# Mutating a nanobody against a ClpX-type zinc-binding domain protein

The target was a ClpX-type zinc-binding (ZB) domain-containing protein from Actinomycetes, possibly one domain of a longer chain. The binder was a 121-residue nanobody. All structures and binding outcomes described here were computed, not measured.

Target sequence: MTIRCTFCNKPHTEVGRMVAGPGVHICNECVSLADAIIQEYKDKPAELRLPPWESLGDDQMLDHIPRVAAAIDQVEADLRAWVQELRRRGVTWARIGAALGITRQSAWERFSGEE

Starting nanobody: QVQLVESGGGLVQAGDSLRLSCAASGLTFSDYTMGWFRQAPGREREFVASITGKDGTAYGTDSVKGRFAISRDNAKNTMYLQMNSLKPEDTAVYYCAALHERFGPGQWHYWGQGTQVTVSS

Predicted structure:
Amino acid sequence: MTIRCTFCNKPHTEVGRMVAGPGVHICNECVSLADAIIQEYKDKPAELRLPPWESLGDDQMLDHIPRVAAAIDQVEADLRAWVQELRRRGVTWARIGAALGITRQSAWERFSGEE
Amino acid sequence: QVQLVESGGGLVQAGDSLRLSCAASGLTFSDYTMGWFRQAPGREREFVASITGKDGTAYGTDSVKGRFAISRDNAKNTMYLQMNSLKPEDTAVYYCAALHERFGPGQWHYWGQGTQVTVSS
Repeated sequence: MTIRCTFCNKPHTEVGRMVAGPGVHICNECVSLADAIIQEYKDKPAELRLPPWESLGDDQMLDHIPRVAAAIDQVEADLRAWVQELRRRGVTWARIGAALGITRQSAWERFSGEE
Repeated sequence: QVQLVESGGGLVQAGDSLRLSCAASGLTFSDYTMGWFRQAPGREREFVASITGKDGTAYGTDSVKGRFAISRDNAKNTMYLQMNSLKPEDTAVYYCAALHERFGPGQWHYWGQGTQVTVSS
């Protein structure tokens, strides 16, 4: 499995360093860019226009959603790995479900596929 | 330090043309999607047109389609907005903006100070 930067989608093999968060990653190139952007606004509130799609045509939006979908897949894979380790340790589906705010049955249905 | 400087605004009559320029410095211009926004008195800032750095793909809002054309010259680090058949409702402060394509579409990262366009009837 190739771990990818959540910000730019480059694989870890194409960047110098990667910093991990919960289910997410940021590469050194994106850290440098984000820092430069933040420094431009450190003394002023950023002007933000939401939602971001107001400046996009349909094709540009369609080109973007696979990128969001790939980020979802990476976060889900990380969550699944945590749940699988809990199961290996004998933690019940009831306890996993309680931690996630879902039923035992929902936890089992979502995560038991390779058990 | 990134700077975006707009020029070319002014007072014109309905039906006239204007060409706005946005000179960019302190950035790798081809990495940025460039855009024009405008803000009329008492209204929110609204999107006008954009052009990607990667392949020069342009997109414009429906209200200006066929009248405004966005372009860029990467050798001069400059983006343009050709405004034809101007109407009084085009009166606004026009802002240049830049978005680094590495992060994909989202928040516009840098903004110019604006140039006034006034179209009298």

The site on the target included a helical face running from Cys30 to Tyr41, a loop around Cys8, and a stretch of helices and loops from Leu48 to Arg67. The nanobody, which served as the first lead, met it with two binding loops, CDR2 and CDR3, and part of its framework. Residues are numbered sequentially along each chain, not by an antibody scheme.

1. R102K replaced a CDR3 arginine that lay against the target's Cys8, Cys30 and Leu33, formed a salt bridge with Glu29 and made a backbone hydrogen bond to Arg67. The modeled complex suggested that the mutation did not change binding, and the starting nanobody remained the lead. Lysine kept the salt bridge and most of the packing, which probably sufficed, although the bond to Arg67 was lost.

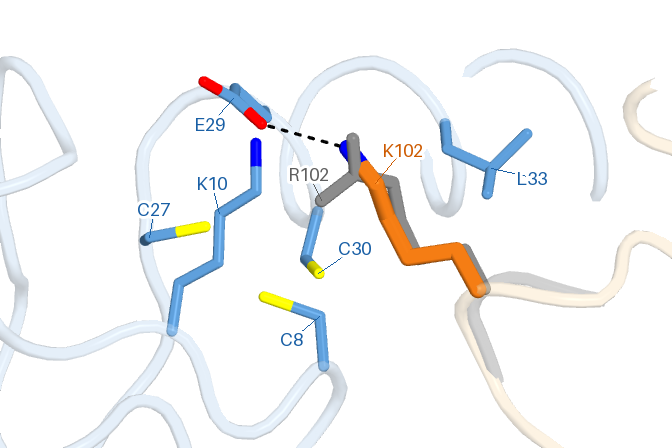
R102K is shown with the old side chain in gray, the new one in orange, and target residues including Cys8, Lys10, Glu29 and Leu33 in blue. In every panel, a dashed line is a polar contact in that particular model; the text goes by what most predictions agree on, which may be fewer bonds.

2. F103T removed a CDR3 ring nestled among the target's Phe7, Cys30, Leu33, Ala34 and Ile37. Carrying it, the binder formed a weaker predicted interaction than the current lead. The nanobody adopted a different pose, with Thr103 against the target's His64. A small, polar side chain apparently could not anchor the loop in that hydrophobic patch.

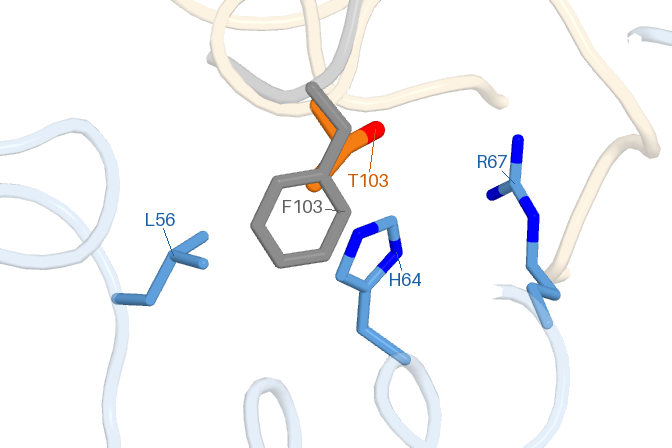
F103T is shown near target Leu56, His64 and Arg67, with the earlier binder laid onto the new pose.

3. P105G altered a CDR3 proline that rested on the target's Leu56 and His64. The complex was predicted to be about as tight as with the current lead, and the mutation was not kept. Glycine gave up the packing but made a backbone hydrogen bond to His64, perhaps an even exchange.

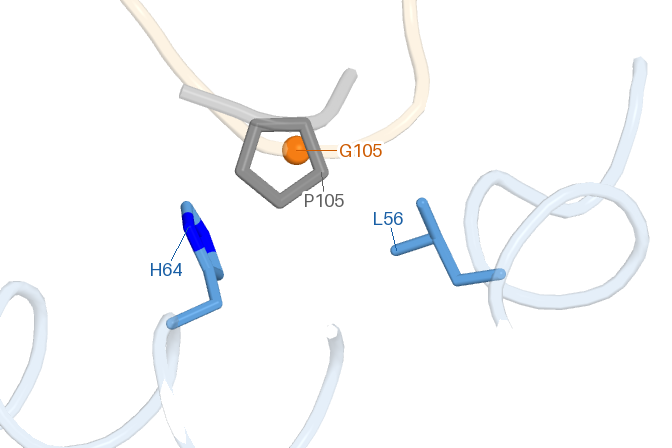
P105G is shown beside target Leu56 and His64.

4. Y110F took the hydroxyl from a CDR3 tyrosine that contacted the target's Ile37 and Glu40. Following this mutation, the binder was predicted to bind more strongly, and it became the current lead. Phe110 kept both contacts and added Leu33 and Ala36, suggesting that a nonpolar ring better suited this largely hydrophobic helix face. Elsewhere, the binder's Thr52 met the target's Gln60, and its Arg102 traded the Glu29 salt bridge for a hydrogen bond to the Cys8 backbone.

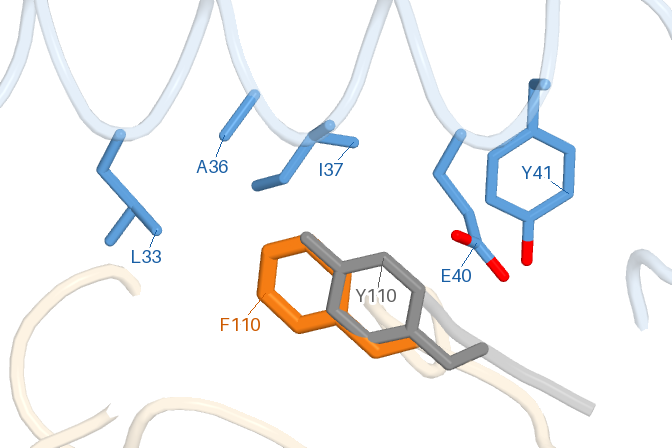
Y110F is shown with target Leu33, Ala36, Ile37, Glu40 and Tyr41.

5. H100L exchanged a CDR3 histidine that leaned on the target's Leu33. The model suggested that this loosened binding relative to the current lead. Leucine still touched Leu33, so the local contact did not explain the loss. The effect may have been indirect, since the binder's Thr52 left Gln60 and its Arg102 returned to Glu29.

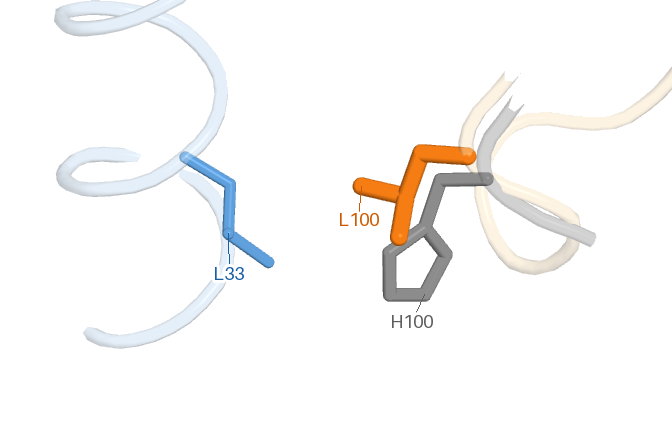
H100L is shown next to target Leu33.

6. S50N lengthened a CDR2 serine that only grazed the target's Ser55 and Gln60. The mutant's predicted interaction roughly matched that of the current lead, which was retained. Asn50 formed hydrogen bonds to Gln60 and the Ser55 backbone. However, the binder's Thr52 lost Gln60 and its Arg102 shifted, possibly offsetting the new bonds.

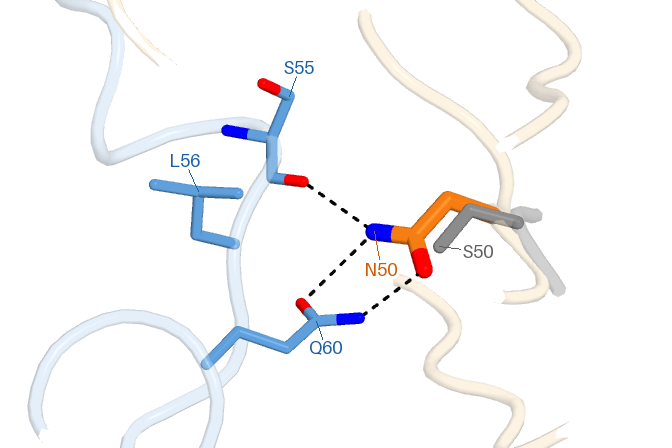
S50N is shown with target Ser55, Leu56 and Gln60.

7. R102H replaced the arginine that now hydrogen-bonded to the target's Cys8 and Arg67 and lay against Lys10, despite their like charges. The complex was predicted to be far looser than with the current lead. No reliable pose emerged, so new contacts could not be assigned. Since lysine had been tolerated earlier, the position probably needed length or positive charge, which the shorter, mostly neutral histidine supplied poorly.

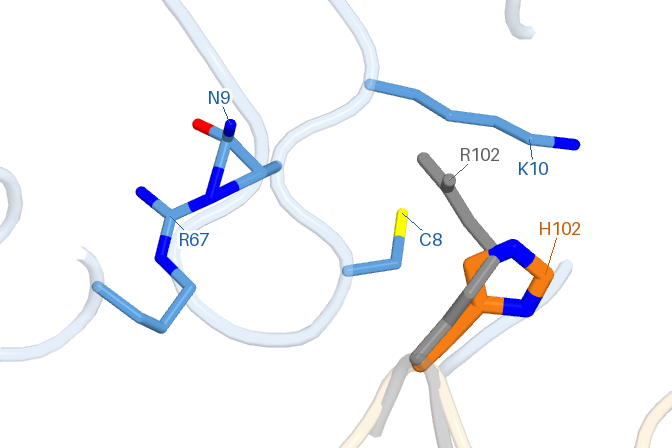
R102H is shown with target Cys8, Asn9, Lys10 and Arg67.

8. F110L substituted the ring that spanned the target's Leu33, Ala36, Ile37 and Glu40. After this change, the binder was expected to bind more weakly. Of these contacts, leucine retained only Glu40. Hydrophobicity alone seemed insufficient, and the breadth of an aromatic ring was likely needed to cover the helix.

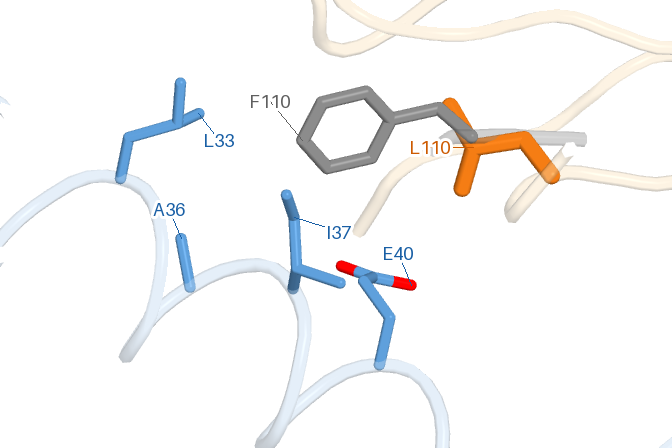
F110L is shown against target Leu33, Ala36, Ile37 and Glu40.

9. H109E put an acid in place of a CDR3 histidine that sat on the target's Ile37. The modeled complex pointed to looser binding than with the current lead. Glutamate kept Ile37 and even gained packing and a backbone hydrogen bond with Tyr41, so its contacts did not account for the result. One possible cost was stripping water from a charge beside a nonpolar surface.

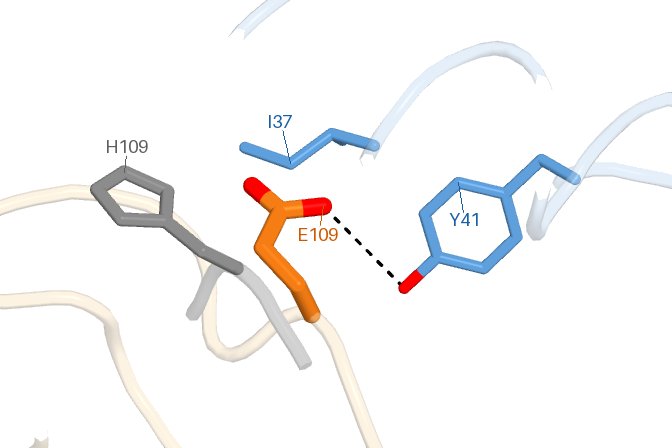
H109E is shown beside target Ile37 and Tyr41.

10. E101D shortened a CDR3 glutamate whose backbone hydrogen-bonded to the target's Arg67. With this mutation, the binder's computed interaction was weaker than that of the current lead. Aspartate lost the bond and only brushed Arg67. Because the charge was unchanged, the shorter side chain may have acted by altering the shape of the loop.

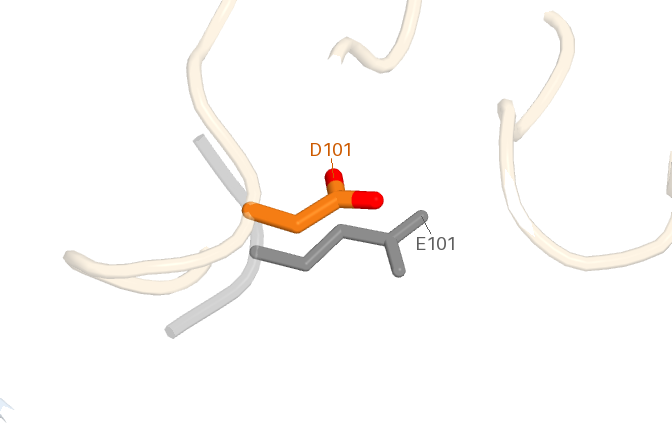
E101D is shown with no target residue near enough to be drawn.

11. L99I changed a CDR3 leucine that made only glancing contact with the target's Leu56. The resulting complex was predicted to be looser than with the current lead. Isoleucine had no consistent contact with the target. So little contact was at stake that the cause was perhaps conformational, with branching nearer the backbone disturbing the base of CDR3.

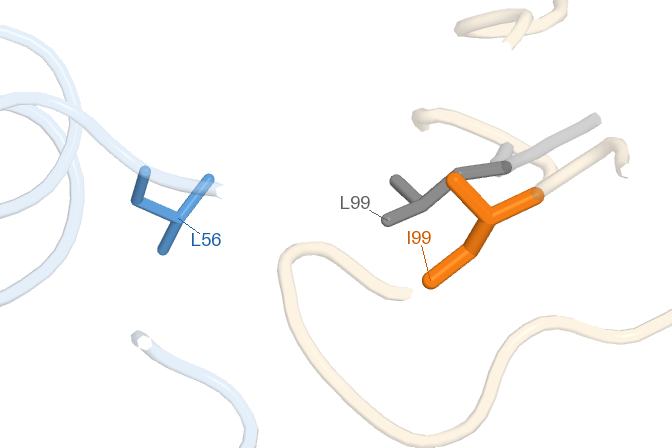
L99I is shown near target Leu56.

12. W108T replaced a CDR3 tryptophan that packed against and hydrogen-bonded to the target's Ser55, while its backbone bonded to Tyr41. Following the mutation, the binder was predicted to bind far more weakly. It could not be placed on the target with confidence. The large indole had probably both supported the loop and linked two parts of the site, a role too big for threonine.

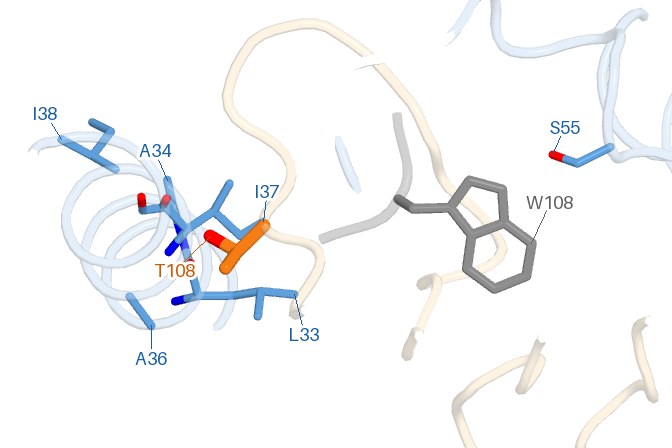
W108T is shown laid onto the earlier design's pose, with target residues including Leu33, Ile37 and Ser55.

13. Q107M exchanged a CDR3 glutamine that scarcely reached the target's Ile37 and Tyr41. The modeled complex suggested that the mutation tightened binding, and this mutant, which also carried Y110F, became the current lead. Methionine packed against both residues, probably because a flexible, nonpolar chain suited them better than an amide did. The binder's Trp111 also settled against the target's Tyr41 and Lys44, and its Thr33 gained a hydrogen bond to Gln60.

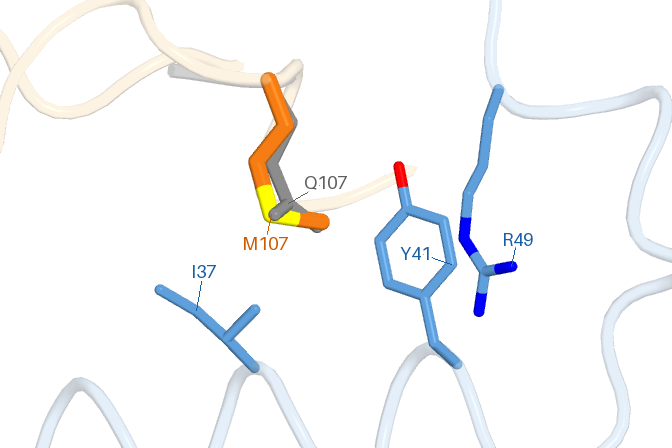
Q107M is shown with target Ile37, Tyr41 and Arg49.

14. H100L was made again in the new lead, where His100 still touched the target's Leu33. Carrying it, the binder formed a far weaker predicted interaction than the current lead. Leucine again preserved that contact, but the binder's Phe103 lost Leu33, and its Thr33 and Thr52 both lost Gln60. Taken together, the two H100L mutants hinted that histidine helped position other parts of the interface.

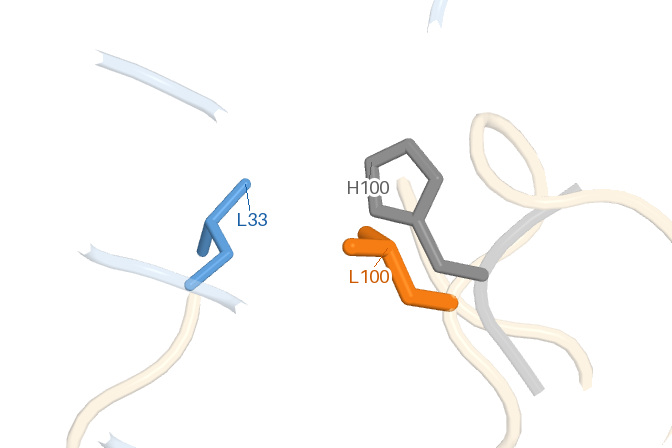
H100L is shown in the Y110F/Q107M background beside target Leu33.

15. S50N was also repeated, with Ser50 now making only faint contact with the target's Ser55. The complex was predicted to be tighter than with the current lead, and the mutation was carried forward. Asn50 again bonded to Gln60 and the Ser55 backbone, and the binder's Phe37 gained contact with Ser55, although its Thr33 and Tyr59 each lost a contact. This time its Thr52 and Arg102 kept their partners, which may explain why the same bonds now brought a benefit.

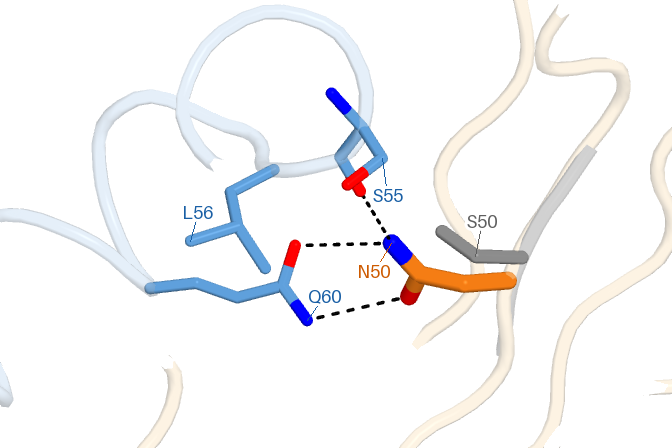
S50N is shown in the Y110F/Q107M background with target Ser55, Leu56 and Gln60.

16. T52V swapped a hydroxyl for a methyl group in the CDR2 threonine that rested on the target's Gln60. After the swap, the binder was expected to bind more weakly. Valine hardly touched Gln60, and the binder's Arg102 moved back toward the target's Glu29. As the two side chains are similar in size, threonine's polarity probably suited the neighboring amide better.

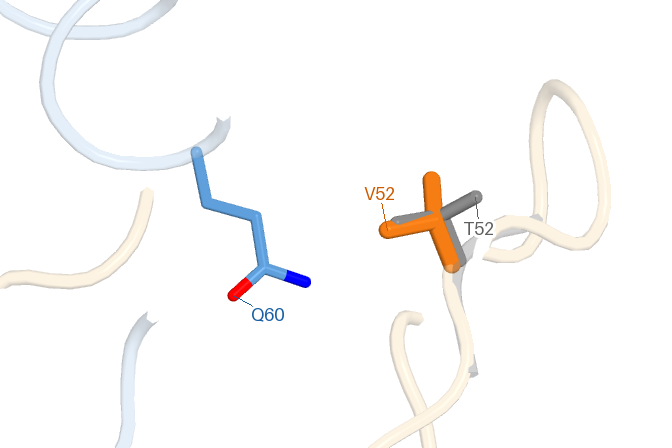
T52V is shown next to target Gln60.

17. Y59V removed a CDR2 ring that lay over the target's Leu56 and Gly57. The model suggested essentially unchanged binding, and the current lead was retained. Valine only skimmed Gly57 and Gln60, implying that the tyrosine's packing had contributed little.

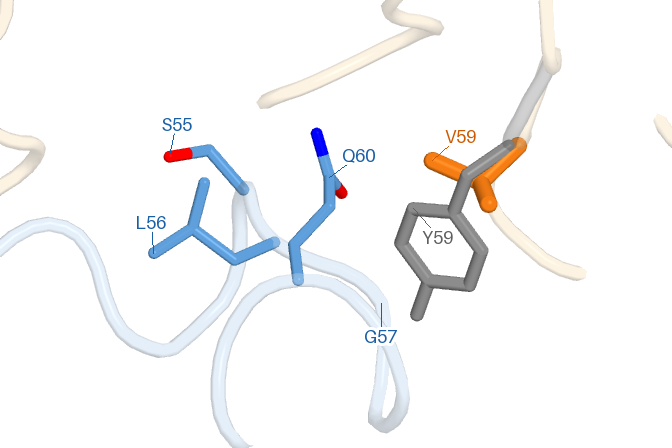
Y59V is shown with target Ser55, Leu56, Gly57 and Gln60.

The best design overall was mutant 15, which combined S50N, Q107M and Y110F. It was predicted to bind far better than the starting nanobody, and its interface was modeled with moderate confidence.

Final nanobody: QVQLVESGGGLVQAGDSLRLSCAASGLTFSDYTMGWFRQAPGREREFVANITGKDGTAYGTDSVKGRFAISRDNAKNTMYLQMNSLKPEDTAVYYCAALHERFGPGMWHFWGQGTQVTVSS

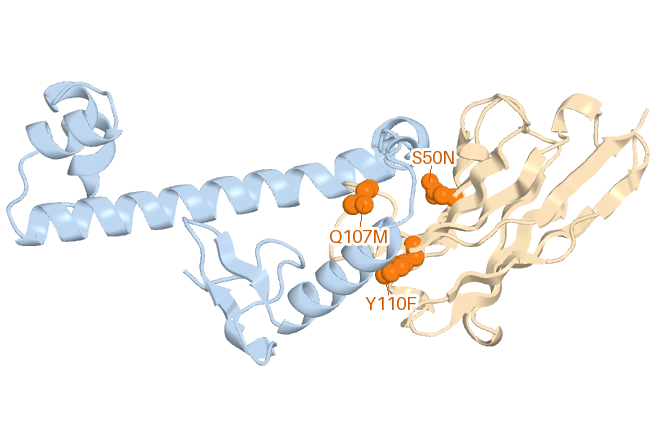
The whole final complex is shown with the target in pale blue, the binder in pale orange, and the side chains introduced by S50N, Q107M and Y110F as orange spheres.

Against this target, the predictions favored a CDR3 that covered the helix face from Leu33 to Tyr41 with large nonpolar side chains: phenylalanine at binder positions 103 and 110, and methionine at 107. They also favored tryptophan at 108 and a long, positively charged residue at 102, although a salt bridge to the target's Glu29 was not required. In CDR2, they favored polar residues facing the target's Ser55 and Gln60, namely threonine at 52 and asparagine at 50, the latter helping only once Met107 was present. Binder positions 59 and 105 each tolerated the one smaller residue tried.

The predictions argued against replacing the rings at 103, 108 and 110 with smaller side chains, and against histidine at 102, glutamate at 109 or valine at 52. They also favored leaving the binder's Leu99, His100 and Glu101 intact, since even modest changes there weakened predicted binding despite their limited contact with the target.